Client: The target is a rhodanese domain-containing protein from Cylindrotheca closterium, possibly just one domain of it: MPFASIEDIKTSLENPNTVILDVRTTPEIRMSGKIEVEGHKWYQCACGPFSRDLRLNTDAWDKNAGVIVHCRSGHRSSAAKKILEGRGFENVLDGGGYSKLKKSLGLSEK

My starting design is an antibody Fv: VH: EVQLQQSGAELVKPGASVKLSCTASGFPRTRNIYHWVKQRPEQGLEWIGRIFTFFDFTKYDPKFQGKATITADTSSNAAYLQLSSLTSEDTAVYFCARGSESLEYWGQGTLVTVSS VL: DIVLTQSPASLAVSLGQRATISCRASESSPSYNHNYLHWYQQKPGQPPKLLIYRTSNLQSGIPTRFSGSGSRTDFTLTINPVEADDVATYYCQQVHNSIWAFGGGTKLEIK

Predicted starting complex, target first:
């Protein structure tokens, strides 16, 4: 199961309507921090690697806007991507794990 | 209030290079998408490429690979277009513009004339 | 490679009448983000100006006599009624695979 390339993620972030969805737990986020990109909405909704639904109401979201989903290591984000695609989202990118994604976007330690 | 101000007209010889500038005012310094667009005399618009300054992330139309180089300087809130190995086909007005999916803001254009 | 084909290349319309300009995207272009198409007006000696974004949304400050419609590969700009200030060249634009493309342009003249 491939993660989206960093080029695809950066291209999606050119559109200000692209949202970032973190599917880690609140304690994980408190410990590590979050990936926030200026000009983009950030959402959190914990899920497991075998979840069949998200406890997040996306009915008002633009189904054609990008969604970059990530978790700690990439397994939960794969499940979240499938759920969102099932809701009709056409531009869902699996950003994989938090640490690698943050580093690839140039956001870590600097 | 919101403006893209471009550098002045250039008269250059074939084989030379030129660097055009575009300075933004009324925009944040860190999150801009600057585009460059070519318009030859009495011709249509050709997209050259763009830079997304947040990630220093460039993209070019394949026709301009090797011809054009787009850079930005966030400290001066400016973008640049360098054109290399100039020929008469490069004689055009070059516009800078800003936008993420459409071009809402445009500079006044810079005429480059390549003449021996 | 997306190609945007505008028709007609030029038209002359009497004041007060309707002008209709077509833009067709090539069928080889895949759909990205709803195939949004944008329209620009360029008057002589000026940079282009955005008129319509995302196919049918009127840009702020643009008169309501401009409208856009279409879907997939076929898009239309309508000017009704045409006024003298509308003498210009009109361009469509779309993004495909992160590459931006413009149509070839349509010159509007008053008859």
């Amino acid at each position: 199961m491939p993660f989206a390339s960093i080029e695809d993620i950066k291209t999606s972030l050119e559109n200000p309507n692209t949202v970032i969805l973190d599917v880690r737990t609140t304690p994980e986020i408190r410990m590590s921090g979050k990936i926030e990109v200026e000009g983009h909405k950030w959402y959190q909704c914990a899920c497991g690697p075998f979840s069949r639904d998200l406890r997040l109401n996306t009915d008002a979201w633009d189904k054609n806007a990008g969604v970059i989903v990530h978790c700690r290591s990439g397994h939960r984000s794969s499940a979240a991507k499938k759920i969102l695609e099932g809701r009709g989202f056409e531009n869902v990118l699996d950003g994989g794990g938090y640490s690698k994604l943050k580093k690839s976007l140039g956001l870590s330690e600097k | 209030e919101v403006q893209l101000q471009q550098s002045g007209a250039e008269l250059v010889k074939p084989g030379a290079s030129v660097k055009l500038s575009c300075t933004a005012s009324g925009f944040p310094r860190t999150r801009n998408i600057y585009h460059w667009v070519k318009q030859r005399p009495e011709q249509g618009l050709e997209w050259i490429g763009r830079i997304f300054t947040f990630f220093d992330f460039t993209k070019y139309d394949p026709k301009f690979q090797g011809k054009a180089t787009i850079t930005a300087d966030t400290s001066s809130n400016a973008a640049y277009l360098q054109l290399s190995s100039l020929t008469s086909e490069d004689t055009a007005v070059y516009f800078c513009a800003r936008g993420s999916e459409s071009l809402e803001y445009w500079g006044q254009g810079t005429l480059v004339t390549v003449s021996s | 490679d997306i190609v945007l084909t505008q028709s007609p290349a030029s038209l002359a319309v009497s004041l007060g009448q309707r002008a209709t300009i077509s833009c067709r995207a090539s069928e080889s272009s895949p759909s990205y983000n709803h195939n949004y198409l944008h329209w620009y007006q360029q008057k002589p000696g000026q940079p282009p100006k955005l008129l319509i974004y995302r196919t049918s949304n009127l840009q702020s400050g643009i008169p309501t006599r401009f409208s856009g419609s279409g879907s997939r590969t076929d898009f239309t700009l309508t000017i009704n009624p045409v006024e003298a200030d509308d003498v210009a060249t009109y361009y469509c634009q779309q993004v495909h695979n992160s590459i931006w493309a413009f149509g070839g342009g349509t010159k509007l003249e008053i008859k």

How does it sit?

Consultant: All structures and outcomes here are computed predictions, plausible but untested. Numbering is sequential along each chain; H: marks the heavy chain, L: the light, and unprefixed residues are the target's.

In CDR-H2, H:Phe52, H:Phe55 and H:Phe57 cover a helix spanning Glu7 to Glu14, while H:Phe54 meets Val37. H:Arg50 forms a salt bridge with Glu14. In CDR-H1, H:Arg31 hydrogen-bonds to His40 and the backbones of Leu13 and Glu38.

Client: Take H:F57W, H:E101Q and L:H34N. H:Phe57 rests on Glu7, Lys10 and Thr11, H:Glu101 grazes Asn15, and L:His34 meets Asn64. Do these edits hurt predicted binding?

Consultant: Yes, badly. No reliable pose emerges. Tryptophan may be too bulky against the helix, but the edits can't be judged separately.

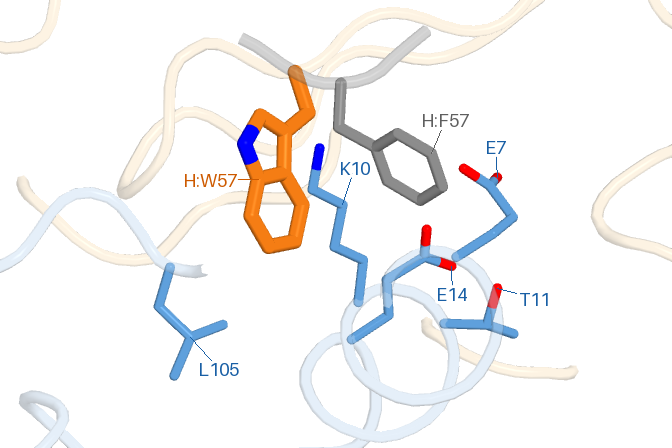
H:F57W near Glu7, Lys10 and Thr11, with the old side chain gray, the new one orange and target residues blue. These views use one predicted model apiece and draw its polar contacts as dashes; the text follows the consensus of the predictions, so the two can differ.

Client: Tighter or looser after H:I33Y, H:F52W, H:F55Y and H:S100R? H:Ile33 contacts Glu14; H:Phe52, Leu13 and Glu14; H:Phe55, Lys10, Leu13 and Leu105. H:Ser100 skims Glu14 through Pro16.

Consultant: Far looser, by prediction, with the placement uncertain. Every replacement is larger, which could crowd the area around Glu14.

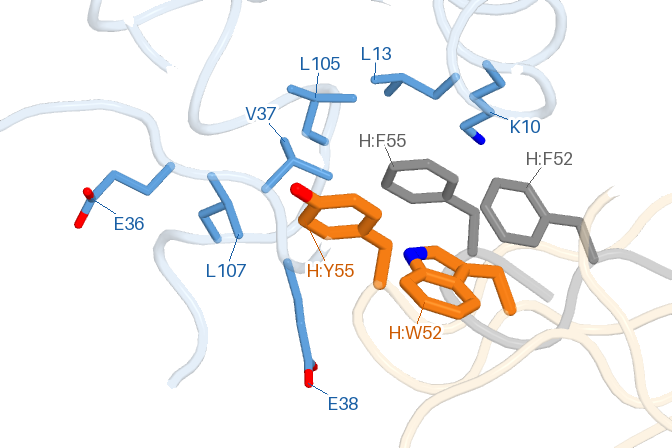
H:F55Y and H:F52W near Lys10, Leu13 and Val37.

Client: Should H:F55N, H:S100T and L:Y36K count as a gain of binding? They replace the ring on Leu13 and Leu105, the serine near Pro16, and a tyrosine brushing Asp62.

Consultant: No, a large loss is expected, and the docking is unresolved. Asparagine would probably cover those leucines poorly.

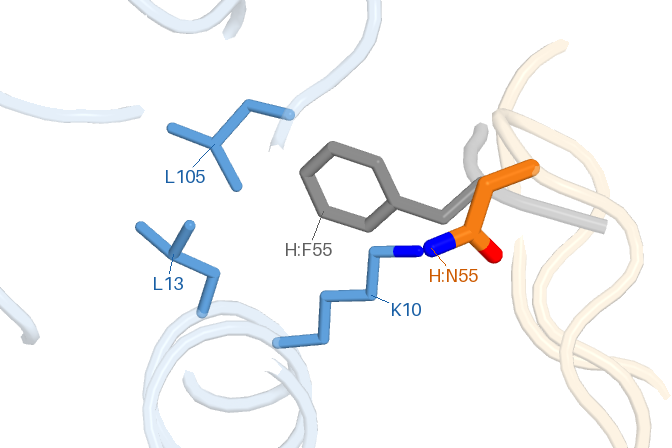
H:F55N, overlaid on the earlier pose, beside Lys10, Leu13 and Leu105.

Client: H:Phe52 lies on Leu13 and Glu14, L:His34 on Asn64. L:Asn33 grazes Asn64 and Asn91, and L:Tyr36 grazes Asp62. Can H:F52Y, L:N33H, L:H34N and L:Y36P out-bind the running best?

Consultant: No, the prediction falls far short and gives no trustworthy pose. Proline might distort CDR-L1, or the added hydroxyl might sit badly near Leu13.

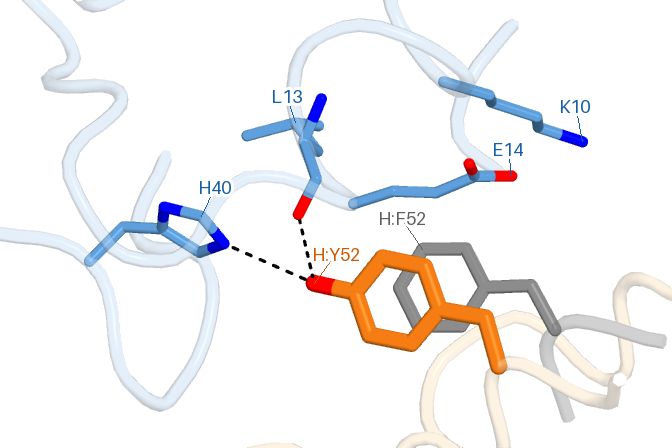
H:F52Y near Leu13, Glu14 and His40.

Client: H:Thr30 hydrogen-bonds to Glu38, H:Glu101 just reaches Asn15, and L:Trp100 has no steady partner. Following H:T30K, H:E101L and L:W100R, how does the design compare?

Consultant: It is predicted to bind better and becomes the running best. H:Lys30 leans on Glu38, H:Leu101 on Asn15, and L:Arg100 makes a salt bridge with Glu14. H:Ser100 now contacts Pro16, while L:Tyr36 hydrogen-bonds to Asp62 and L:Ser98 to Glu14. Adding positive charge and removing a negative one plausibly suits this acidic surface.

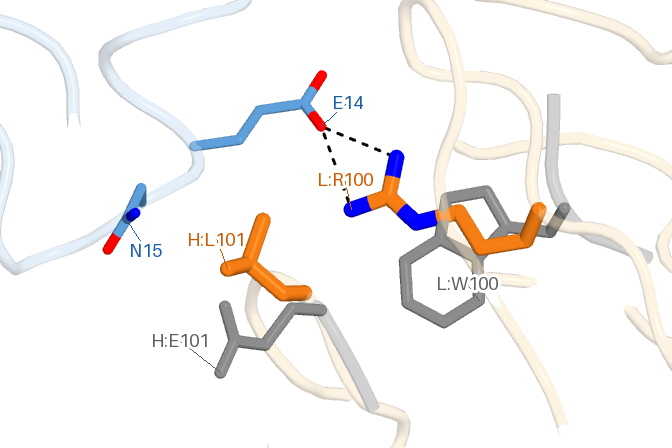
H:E101L and L:W100R beside Glu14 and Asn15.

Client: Is binding preserved with H:F57V, H:S100F and L:R100S? The present residues touch Glu7 and Lys10, Pro16, and Glu14, respectively.

Consultant: No, predicted binding drops sharply, with no dependable arrangement. Serine can't supply the salt bridge, and valine probably covers less of the helix.

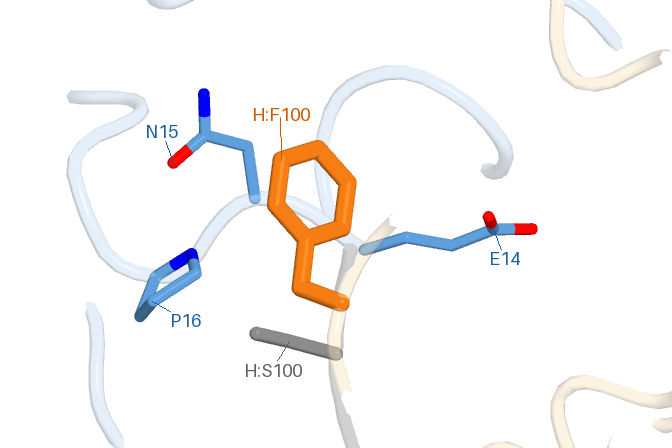
H:S100F near Glu14, Asn15 and Pro16.

Client: Do H:R50L, L:N33S and L:R100L hurt? Both arginines pair with Glu14, while L:Asn33 has no lasting contact.

Consultant: Yes, severely, in the prediction, and the pose is in doubt. Leucines would leave Glu14 without those countercharges, the likeliest cause.

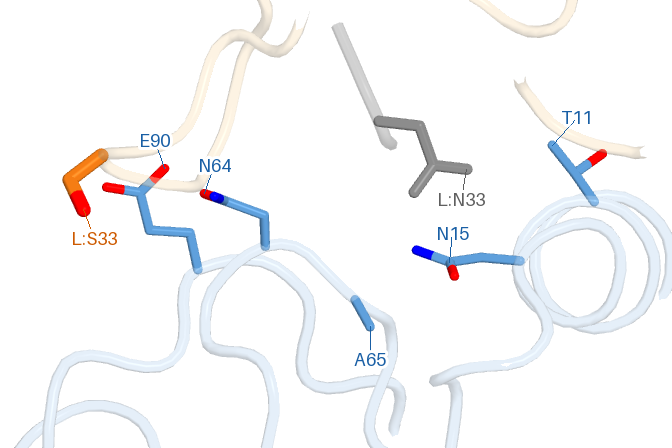
L:N33S, overlaid on the earlier pose, near Thr11, Asn64 and Glu90.

Client: H:Phe55 still covers Lys10, Leu13 and Leu105, H:Ser100 meets Pro16, and L:Ser98 hydrogen-bonds to Glu14. Tighter or looser after H:F55L, H:S100V and L:S98Y?

Consultant: Much looser is the expectation, with no clear docking. Both serines sit near Glu14, where larger side chains may not fit.

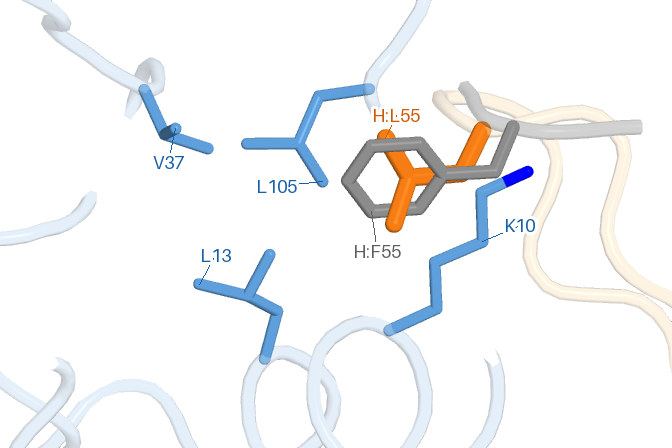
H:F55L near Lys10, Leu13 and Leu105.

Client: Are H:F55Y, L:N35M and L:R100K a gain of binding? They alter that same phenylalanine, an asparagine brushing Glu90, and an arginine paired with Glu14.

Consultant: No, a loss is predicted. H:Tyr55 moves to Val37 and Leu107 and hydrogen-bonds to the Glu38 backbone. L:Met35 finds no steady partner, and L:Lys100 keeps the salt bridge. H:Phe54 loses Leu107, and H:Phe57 trades Glu7 for Leu105. The rearranged rings may fit less well, or lysine may hold Glu14 less firmly than arginine's broad tip.

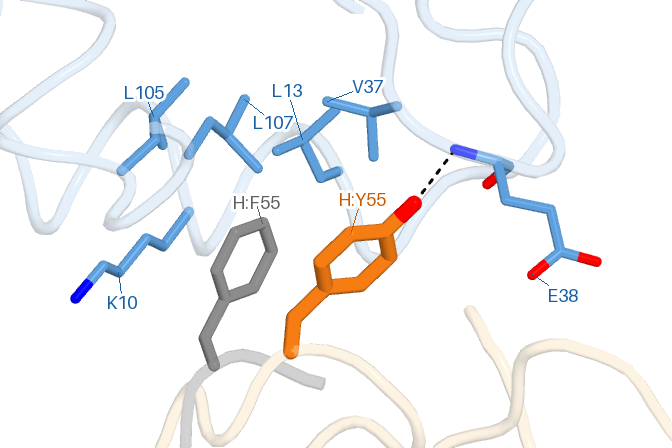
H:F55Y among Leu13, Val37, Glu38 and Leu107.

Client: H:Lys30 rests on Glu38. L:Tyr32 hydrogen-bonds to Asp8 and lies against it, Asn91 and Leu93, while L:Ser98 bonds to Glu14. Can H:K30M, L:Y32F and L:S98R out-bind the running best?

Consultant: No, they fall short in the prediction. H:Met30 stays on Glu38, and L:Phe32 contacts Thr11, Ser12 and Asn91. L:Arg98 leaves Glu14 to reach Glu7, hydrogen-bond to Thr11 and form a salt bridge with Asp8. These gains apparently don't repay the lost hydrogen bonds and the lost charge beside Glu38.

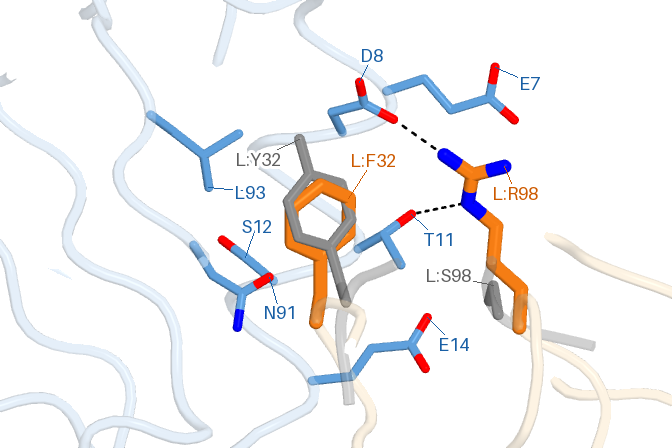
L:Y32F and L:S98R near Asp8, Thr11 and Asn91.

Client: Again L:Tyr32 is on Asp8, Asn91 and Leu93, L:Ser98 is on Glu14, and L:Asn33 is unengaged. How do L:Y32N, L:N33F and L:S98G compare?

Consultant: Predicted binding improves, making this the running best. The pose shifts. L:Phe33 covers Asp8, Thr11, Asn91 and Leu93, and its backbone hydrogen-bonds to Asn91. L:Asn32 bonds to the Glu90 backbone, while L:Gly98 only skims the helix. H:Phe55 leaves Lys10 and Leu13 for Val37, H:Phe54 trades Leu107 for Glu38, and H:Lys59 reaches Glu7. The new ring seems to take over the tyrosine's patch between helix and strand, with glycine perhaps allowing a closer approach.

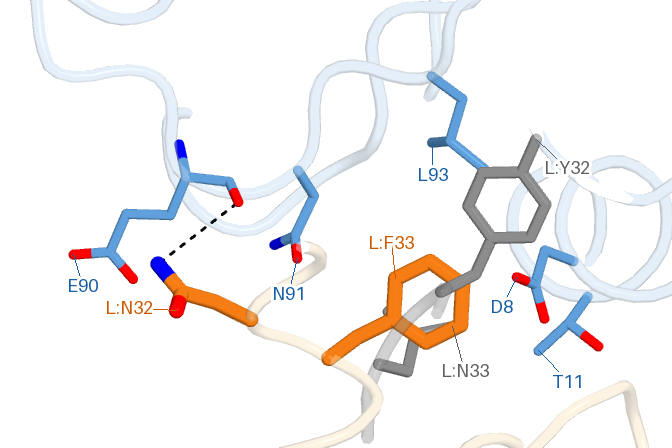
L:Y32N and L:N33F near Asp8, Thr11, Glu90 and Asn91, with the old binder overlaid on the new pose.

Client: Is binding preserved with H:I33P, L:F33R and L:G98S? These replace the isoleucine on Glu14, that ring between helix and strand, and the glycine skimming Glu7, Asp8 and Thr11.

Consultant: No, it is predicted to be greatly reduced, and no convincing complex forms. Arginine may substitute poorly for a nonpolar ring, and proline could disturb CDR-H1.

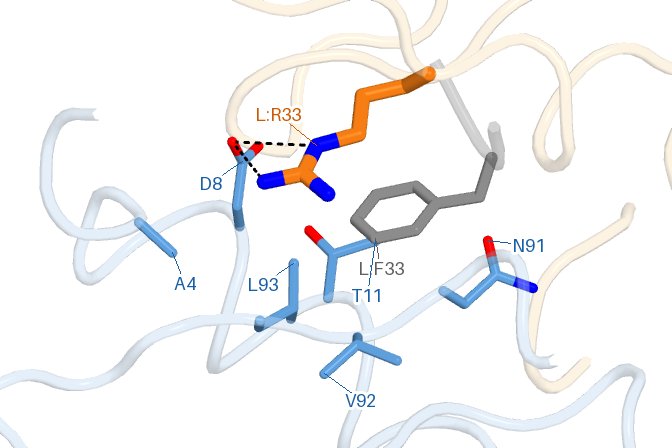
L:F33R near Asp8, Thr11, Asn91 and Leu93.

Client: Do H:I33L, L:F33L, L:Y36W and L:R100K hurt? H:Ile33 and L:Arg100 contact Glu14, L:Phe33 spans helix and strand, and L:Tyr36 now hydrogen-bonds to Glu90.

Consultant: Yes, the predicted loss is large. H:Leu33 and L:Lys100 keep Glu14, but L:Leu33 holds only Thr11. L:Trp36 lies against Glu90 and Asn91 without the hydrogen bond. H:Ser100 loses its bond to Glu14, and L:Asn97 lets go of Ser5 and Glu7. Similar chemistry seemingly isn't enough when the shape changes.

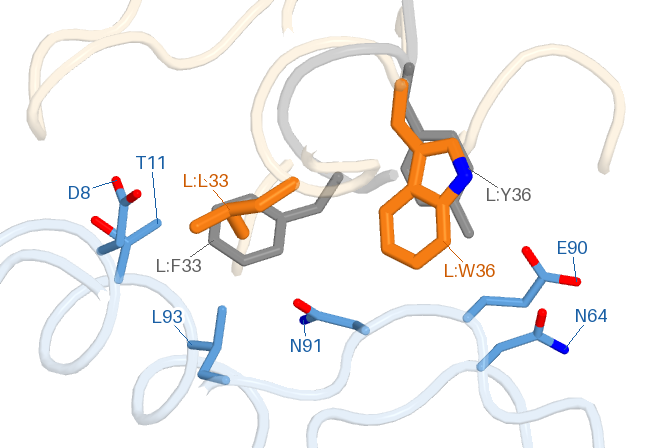
L:F33L and L:Y36W near Thr11, Glu90 and Asn91.

Client: H:Arg31 bonds to His40 and the Leu13 backbone and touches Pro16. H:Phe54 is on Glu38, H:Phe55 on Val37, and H:Phe57 on Lys10 and Leu13. Tighter or looser after H:R31Q, H:F54N, H:F55R and H:F57L?

Consultant: Predicted to be far looser, with no settled pose. Stripping the rings probably sacrifices nonpolar cover, and glutamine may not match arginine's reach.

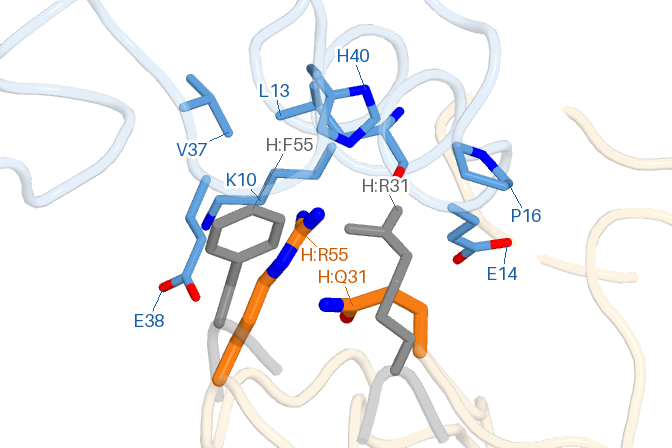
H:R31Q and H:F55R, overlaid on the earlier pose, near Leu13, Val37 and His40.

Client: Are H:R31Y, H:F54W, H:F57Y and L:V95Y a gain of binding? The heavy-chain residues hold the contacts just described, and L:Val95 brushes Thr11.

Consultant: No, a steep loss is predicted, and the orientation is unreliable. Larger rings may crowd the interface, and tyrosine is unlikely to reproduce H:Arg31's hydrogen bonds.

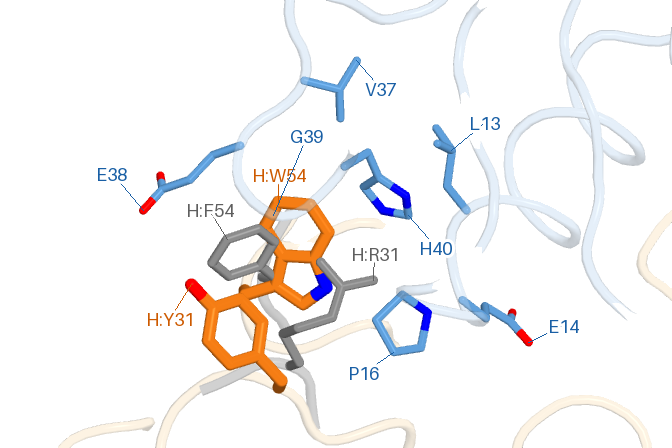
H:R31Y and H:F54W, overlaid on the earlier pose, near Leu13, Glu38 and His40.

Client: H:Ile33 rests on Glu14 and H:Ser100 hydrogen-bonds to it; H:Phe54 meets Glu38, and H:Leu101 grazes Thr11. Can H:I33N, H:F54L, H:S100F and H:L101N out-bind the running best?

Consultant: No, the prediction is far below it, without a credible pose. Phenylalanine can't make serine's hydrogen bond and may crowd Glu14.

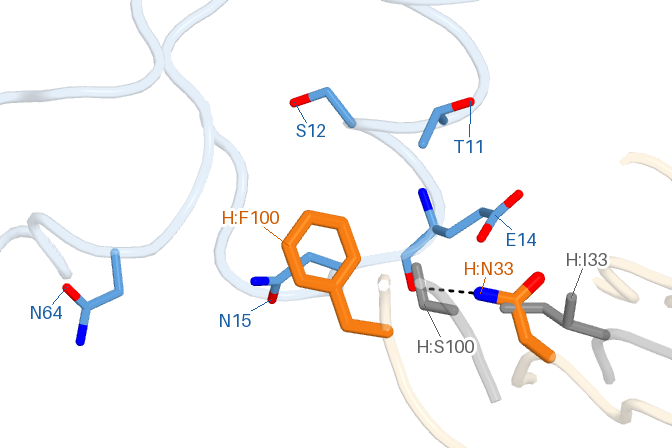
H:S100F and H:I33N near Glu14 and Asn15.

Client: H:Asn32 and L:His96 have no steady contacts, H:Phe54 meets Glu38, and L:Ser31 brushes Asn91. Following H:N32D, H:F54L, L:S31G and L:H96Y, how does the design compare?

Consultant: It is expected to bind better and becomes the running best. H:Leu54 stays on Glu38, and H:Phe55 adds Glu38 and Leu107. The other new residues make no lasting target contact, so the contacts explain little. Since H:F54L appears here too, the previous design's loss probably involves its other edits.

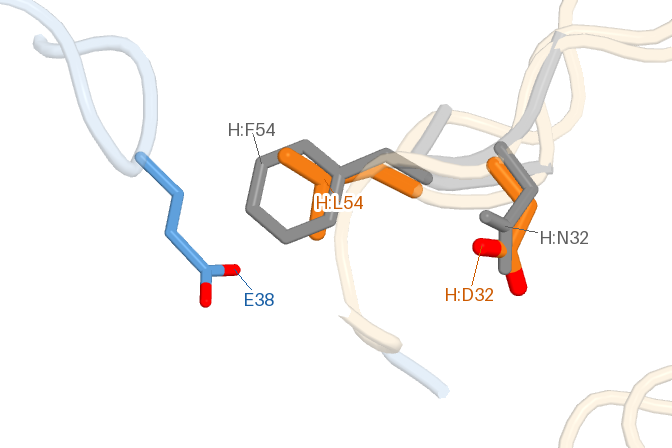
H:F54L and H:N32D, with the target's Glu38.

Client: Which design is best overall?

Consultant: This one, with a confidently modelled interface and far better predicted binding than the start. It carries H:T30K, H:N32D, H:F54L, H:E101L, L:S31G, L:Y32N, L:N33F, L:H96Y, L:S98G and L:W100R.

Its sequence is: VH: EVQLQQSGAELVKPGASVKLSCTASGFPRKRDIYHWVKQRPEQGLEWIGRIFTLFDFTKYDPKFQGKATITADTSSNAAYLQLSSLTSEDTAVYFCARGSLSLEYWGQGTLVTVSS VL: DIVLTQSPASLAVSLGQRATISCRASESSPGNFHNYLHWYQQKPGQPPKLLIYRTSNLQSGIPTRFSGSGSRTDFTLTINPVEADDVATYYCQQVYNGIRAFGGGTKLEIK

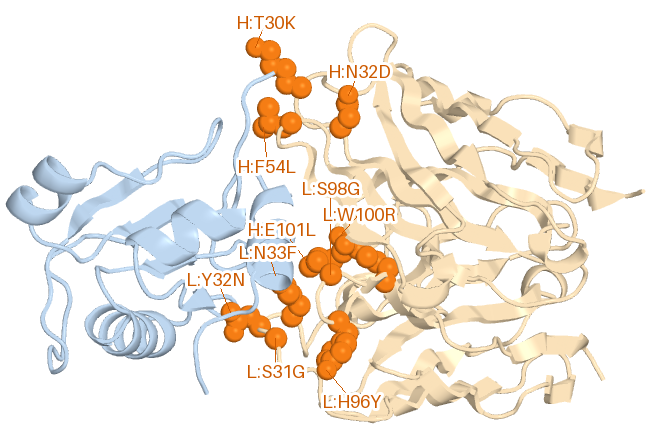
The whole final complex, with the target pale blue, the binder pale orange and side chains that differ from the start as orange spheres.

Client: So what does this target want?

Consultant: The predictions favor surrounding Glu14 with salt bridges from H:Arg50 and L:Arg100, a hydrogen bond from small H:Ser100, and packing from H:Ile33 and H:Phe52. H:Arg31 ties in His40 and the Leu13 backbone.

They favor phenylalanines at H:52, H:55 and H:57 over Lys10, Leu13, Val37 and Leu107, while leucine serves at H:54. On the light chain, L:Phe33 spans Asp8, Thr11 and Asn91, supported by hydrogen bonds from L:Asn32 to the Val92 backbone, L:Tyr36 to Asn91 and L:Asn97 to Ser5.

They disfavor replacing those arginines, even L:Arg100 with lysine, enlarging H:Ser100 or L:Gly98, and swapping the retained phenylalanines for smaller, larger or more polar residues. Every design combines several edits, so each preference remains an inference.